# A nanobody against a Lentisphaerota response regulatory domain

The surface this nanobody covers is made of helices and neighbouring loops, and it mixes charged, polar and hydrophobic side chains. It belongs to a response regulatory domain-containing protein from Lentisphaerota. All structures and effects on binding described here are computer predictions, not measurements.

Target sequence: MKKILILDDEKSLRFILRNIIERTGKYEIFESESLQEAVTLCKENKFDAIFLDHNVSDGVGWQIAEEIRRNPEPYGSPKIVGMSGSVPYNTDRKLFDFFMEKPFSACEIMPKISGILAESNMPPTGIDA

Starting nanobody: QVQLVESGGGLAKPGGSLRLSCVATGTTGVFYRMGWYRQAPGKDRELVAEINIFDRTKYADSVKGRFTISRDDAKNAVYLQMSDLKSEDTAVYYCNIDSYGRSRDSGELINYWGQGTRVTVSS

Folding the sequences together gives this model.
Amino acid sequence: MKKILILDDEKSLRFILRNIIERTGKYEIFESESLQEAVTLCKENKFDAIFLDHNVSDGVGWQIAEEIRRNPEPYGSPKIVGMSGSVPYNTDRKLFDFFMEKPFSACEIMPKISGILAESNMPPTGIDA
Amino acid sequence: QVQLVESGGGLAKPGGSLRLSCVATGTTGVFYRMGWYRQAPGKDRELVAEINIFDRTKYADSVKGRFTISRDDAKNAVYLQMSDLKSEDTAVYYCNIDSYGRSRDSGELINYWGQGTRVTVSS
């Protein structure tokens, strides 16, 4: 079963994201409101998709994206979605497969999340012959 | 601001051991990368060991197999266990940490240096 991580310290946002994710398929969903907890989860699990808020109570959640992209062997190659109320000008957007600016509505983001998760769910069926 | 408190330096004999500690205070943040550099008299500063938030390590060739870096997230601390010390290990050892600042909108990676702790290895 594919694993999803949501890191955001806003409970209402995590609830919206969980509901959208659950409508696209069956996943093991991990939620965290702290950077330290999310880092521990990434050390213990290889996620298929990760939703990362920029600011959380104990730091900058996007630090996780840089580490995973630089070191795919221990962490895998999850889809990484960045979330922020304001995107800093010098953001390294190549760390993210998709980028969501807050505030956003469920209608606005649902097709994008569904697309990202569909890509992570579609195994290479490989044999074109 | 982040403040780095280094300890554990001192005098050791060849073949001996020391454990360096660096505790970061002044923030509740997670540090992306932390490590130890050293500078011997008349030489350039060099990386000794580093560890990142995911426990990935890197060591200078001169210390591989003798030194071990580790971290304790609960204490915001990084440690350098130095074993089989040699006179060539005599230097000032500096803690170095990369962290994002506490500004929500900065996005800037900030590098911090400790004041240094002296290690002397002599017979």

Residues are numbered sequentially along each chain, not by an antibody scheme. The starting nanobody could not be placed on the target with confidence. Each variant was made from the best design so far and compared with it.

Variant 1. Tyr32Ser in CDR1 and Arg102Lys in CDR3 together brought a large predicted gain. The nanobody now had a defined pose, although Ser32 only grazed the target's Gln63 and Lys102 made no lasting contact. Removing a bulky ring may have let the loops settle, but neither substitution can be credited alone. Both were carried forward.

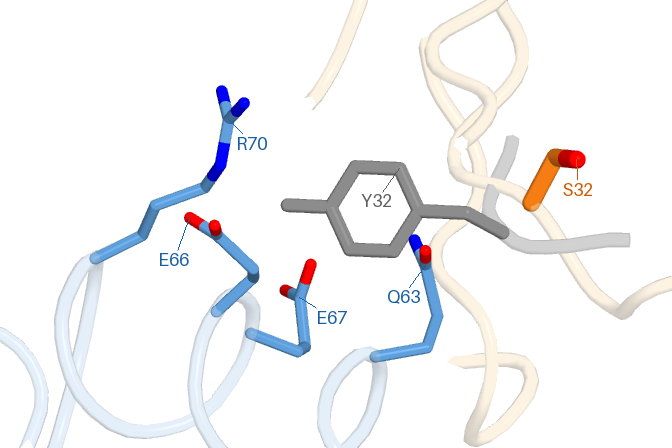
Tyr32Ser near target Gln63, Glu66, Glu67 and Arg70, with the old side chain gray, the new one orange and target residues blue. These views use one predicted model apiece and draw its polar contacts as dashes; the discussion ignores those that don't recur across predictions.

Variant 2. Thr28Asn in CDR1 underperformed in silico and was dropped. Neither residue held a contact with the target, so any effect was probably indirect. Elsewhere, the binder's Asn52 and Ile53 stopped packing against target Glu67, and its Arg71 came near the like-charged target Lys43.

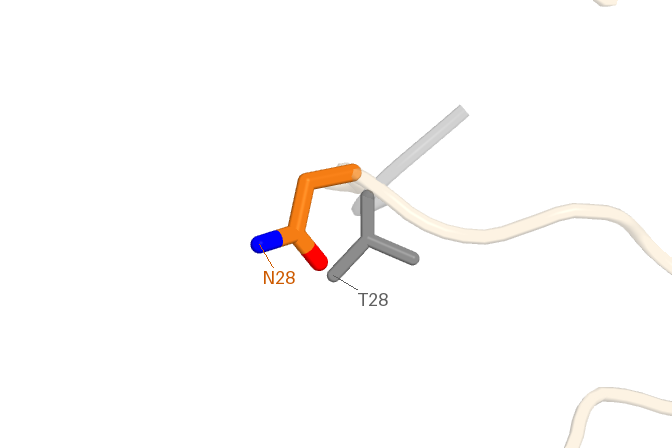
Thr28Asn, with the old binder laid onto the new pose and no target residue close enough to draw.

Variant 3. For Asp55His in CDR2, the predicted effect was strongly negative. Aspartate had formed a salt bridge with the target's Lys43, which histidine hardly reached. A mostly neutral ring is a poor substitute for a carboxylate beside a lysine, which probably explains the loss. Asp55 stayed.

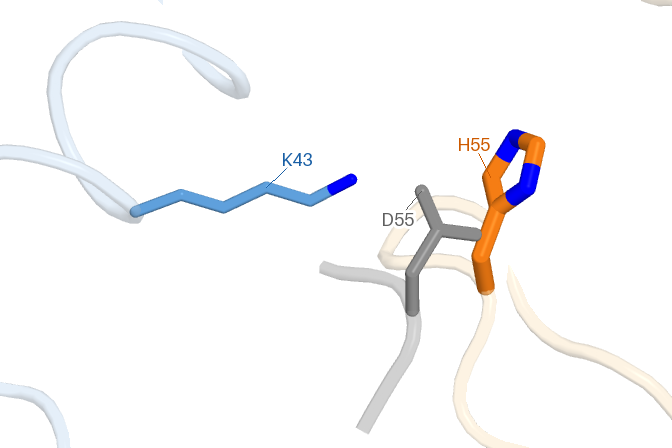
Asp55His beside target Lys43.

Variant 4. Asp98Ala in CDR3 was predicted to destabilize the complex and was set aside. The salt bridge to target Arg70 disappeared, and alanine's methyl group put no contact in its place. Farther along the loop, backbone hydrogen bonds to target Tyr89 and His54 were also lost. Leaving this position disengaged may have loosened CDR3.

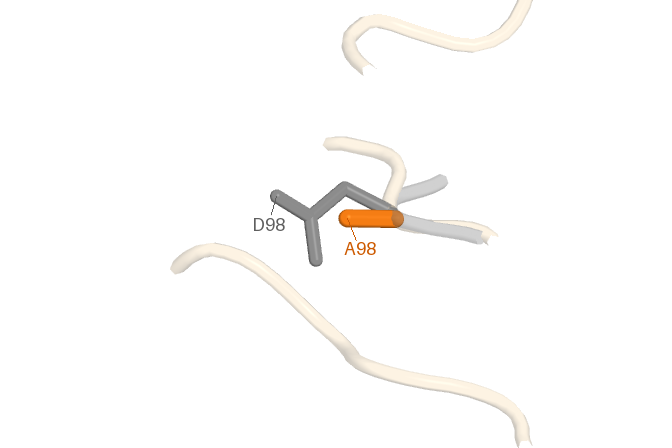
Asp98Ala, with the old binder laid onto the new pose and no target residue near enough to show.

Variant 5. Phe54Leu in CDR2 produced a large predicted loss. The phenylalanine had nestled among target Val39, Cys42, Lys43, Ile64, Glu67, Ile68 and Tyr75, whereas leucine reached only Val39, Glu67 and Tyr75. Although hydrophobic, leucine seems too small to fill this pocket as a broad ring does. Phe54 was retained.

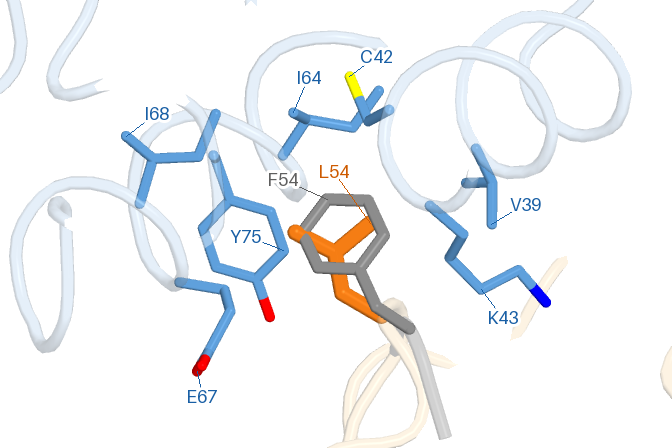
Phe54Leu among target Val39, Cys42, Lys43, Ile64, Glu67, Ile68 and Tyr75.

Variant 6. Asp55Gln in CDR2 underperformed by a wide margin in silico and was discarded. Where aspartate had paired with target Lys43, the glutamine variant gave no reliable pose at all. Glutamine is polar but uncharged, so this result, like that for histidine, suggests that the negative charge matters here.

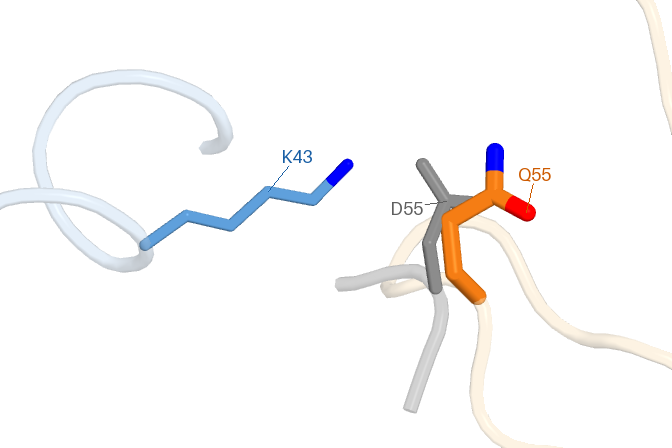
Asp55Gln next to target Lys43.

Variant 7. The predicted effect of Tyr100Leu in CDR3 was negative, so tyrosine stayed. Leucine still rested against target Val60, Trp62 and Gln63, but lost tyrosine's packing and hydrogen bond with Glu66. The backbone bonds from binder Asp105 and Gly107 to target Tyr89 went too. The longer aromatic side chain may help seat the whole loop.

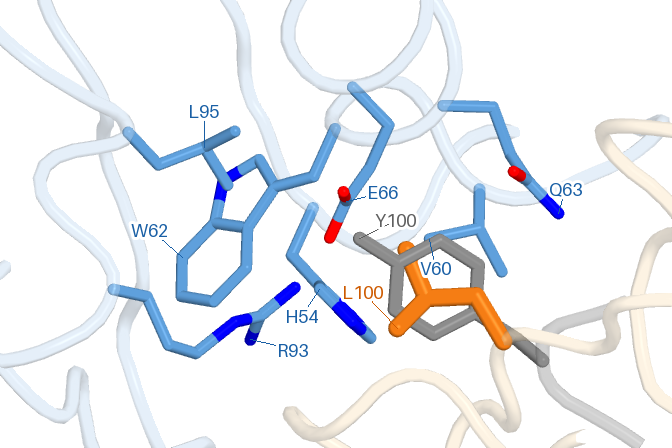
Tyr100Leu with target His54, Val60, Trp62, Gln63, Glu66, Arg93 and Leu95.

Variant 8. Ser106Lys in CDR3 gave a predicted loss and was not kept. Serine had made a backbone hydrogen bond to target His54, while lysine lay against target Tyr89 instead. Binder Asp105 lost its backbone bond to that tyrosine, and Tyr100 its hydrogen bond to target Glu66. A long side chain may disturb a stretch that engages through its backbone.

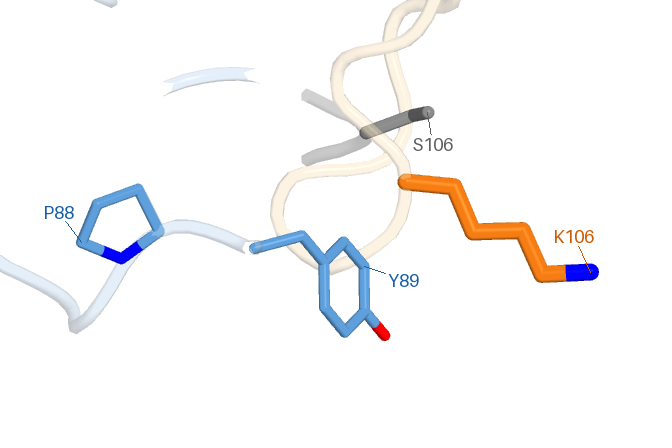
Ser106Lys beside target Pro88 and Tyr89.

Variant 9. Asp98Tyr in CDR3 outperformed the best design so far in silico and replaced it. Tyrosine gave up the salt bridge to target Arg70 and packed against Glu66. Hydrogen bonds from binder Tyr100 to Glu66 and from Ser106 to target His54 also lapsed, so neither was indispensable. Taken with the alanine result, this suggests that the position benefits from engaging the target, and that a ring can do so better than a charge.

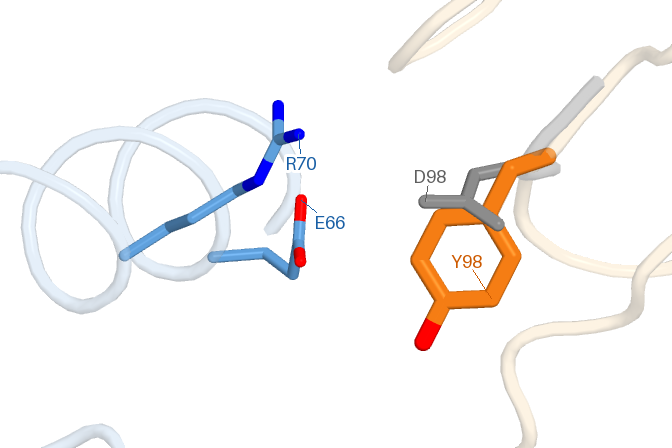
Asp98Tyr with target Glu66 and Arg70.

Variant 10. Arg33Tyr in CDR1 with Asn52Thr in CDR2 was predicted to destabilize the complex greatly, and both were dropped. Arg33 had formed salt bridges with target Glu66 and Glu67 while lying against the like-charged Arg70. Tyrosine packed against and hydrogen-bonded to Arg70 but could not replace those bridges. Threonine kept asparagine's contacts with Glu67 but lost its hydrogen bond to target Tyr75. Either substitution, or both, could be responsible.

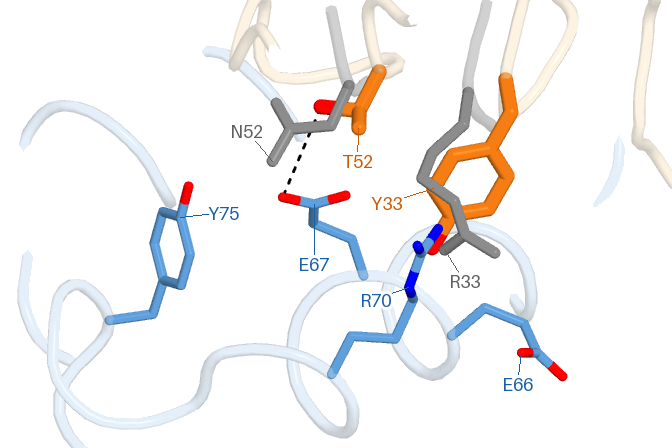
Arg33Tyr and Asn52Thr near target Glu66, Glu67, Arg70 and Tyr75.

Variant 11. Arg33Ser in CDR1 led to a predicted loss and was not adopted. Short, neutral serine had no stable contact where arginine had bridged target Glu66 and Glu67. The pose shifted, and binder Glu50 lost its salt bridge to target Arg70. New packing by binder Phe31 on target Leu35, Gln36 and Val39 apparently did not compensate.

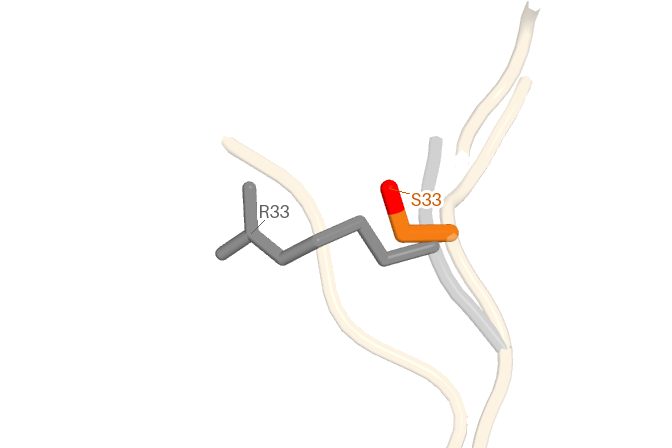
Arg33Ser, with the old binder laid onto the new pose and no target residue within drawing range.

Variant 12. With Arg33Lys in CDR1, the predicted effect was strongly negative, and arginine was kept. Despite its positive charge, lysine held neither target Glu66 nor Glu67, and the bridge from binder Glu50 to target Arg70 vanished again. Arginine's flat guanidinium group can span neighbouring carboxylates and stack against another arginine, so its shape probably matters along with its charge.

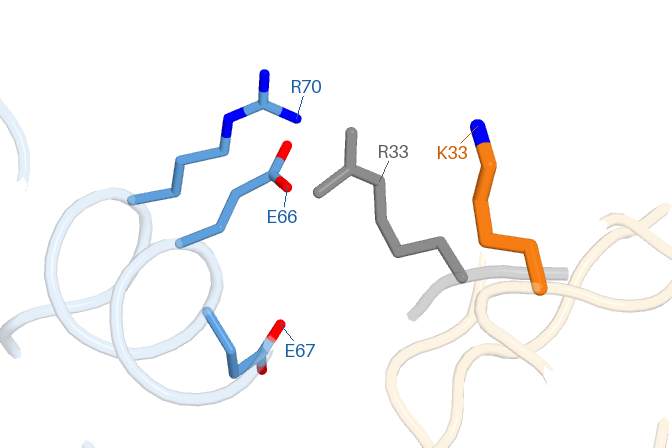
Arg33Lys facing target Glu66, Glu67 and Arg70.

Variant 13. Gly29Tyr in CDR1 was predicted to stabilize the complex and joined the best design so far. Glycine had only brushed target Asp58, and tyrosine made no persistent contact. Nearby, binder Phe31 came to rest on target Leu35, Gln36 and Asp58, while Val30 let go of Leu35 and Gln63. Replacing a flexible glycine may have favored a better loop shape.

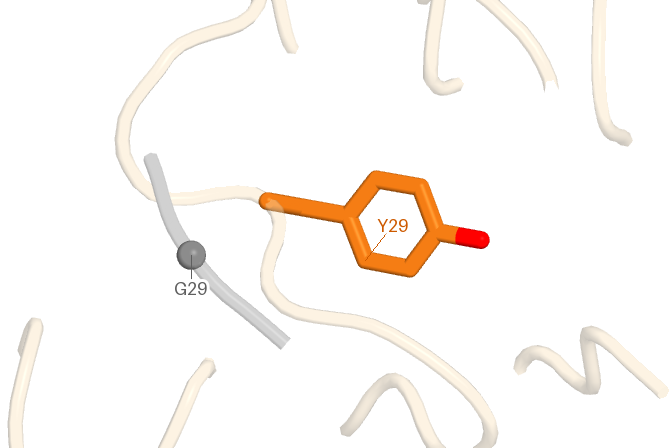
Gly29Tyr, with the old binder laid onto the new pose and no target residue close enough to appear.

Variant 14. Phe54Leu in CDR2, now alongside Tyr29 and Tyr98, underperformed in silico and was dropped. Leucine kept more of the ring's contacts this time but again missed target Ile64 and Ile68. Binder Arg33 also lost its salt bridge to target Glu67. Both leucine variants suggest that reaching these isoleucines is valuable.

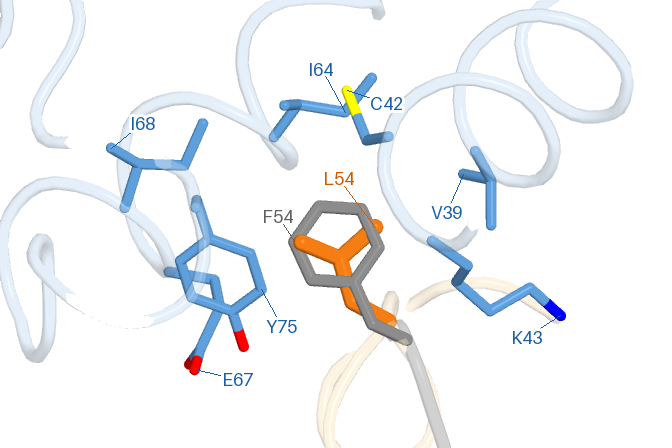
Phe54Leu surrounded by target Val39, Cys42, Lys43, Ile64, Glu67, Ile68 and Tyr75.

Variant 15. Arg33Asn in CDR1 and Ser106Ala in CDR3 together gave a large predicted loss, and neither was kept. Asparagine traded the salt bridges with target Glu66 and Glu67 for a hydrogen bond to Gln63. The pose moved, and binder Phe54 left target Ile68. Alanine, like serine in the parent design, only skimmed target Tyr89. The other results at position 33 make the missing arginine the likelier cause, though this pair cannot show it.

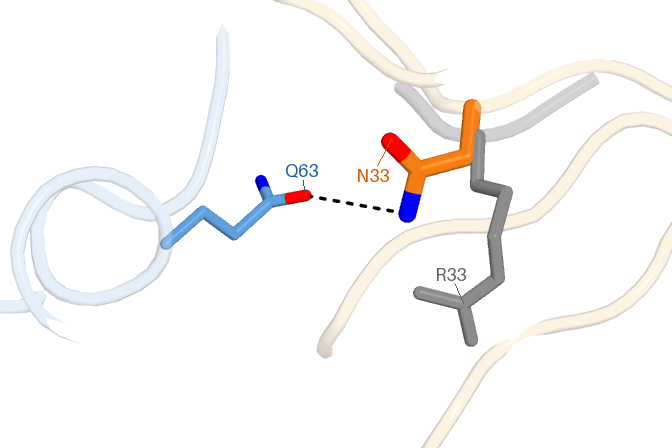
Arg33Asn near target Gln63, with the old binder laid onto the new pose.

The best design overall was variant 13, carrying Gly29Tyr, Tyr32Ser, Asp98Tyr and Arg102Lys. It far outperformed the start in silico, with a confidently modelled interface.

Final nanobody: QVQLVESGGGLAKPGGSLRLSCVATGTTYVFSRMGWYRQAPGKDRELVAEINIFDRTKYADSVKGRFTISRDDAKNAVYLQMSDLKSEDTAVYYCNIYSYGKSRDSGELINYWGQGTRVTVSS

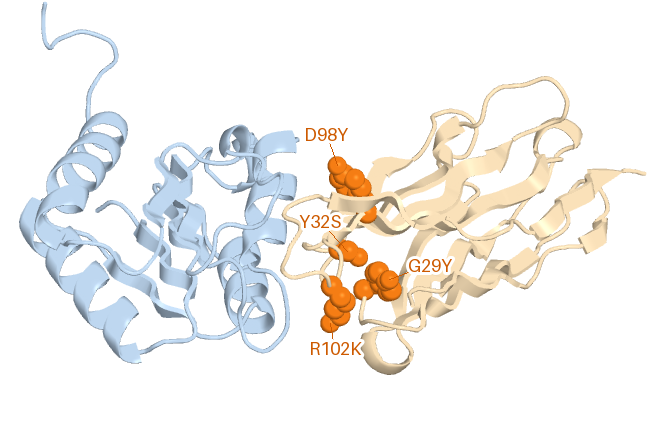
The final complex, with the target pale blue, the binder pale orange and side chains that differ from the start as orange spheres.

For this target, the predictions favor a binder anchored by CDR1 and CDR2: phenylalanine at 54 to fill the pocket lined by target Val39, Ile64, Ile68 and Tyr75, aspartate at 55 to pair with Lys43, and arginine at 33 to span Glu66 and Glu67. Binder Glu50 and Asn52 add polar contacts with target Arg70, Glu67 and Tyr75, though neither was tested alone.

In CDR3, they favor tyrosine at 98 against target Glu66 and at 100 against Val60, Trp62 and Gln63, with the backbone of binder residues 105 and 107 free to bond to target Tyr89. Tyrosine at 29 appears to help indirectly, and Ser32 and Lys102 are supported only as a pair. The predictions argue against shrinking the aromatic side chains at 54 and 100, neutralizing Asp55, placing asparagine at 28, alanine at 98 or lysine at 106, and replacing Arg33, even with lysine.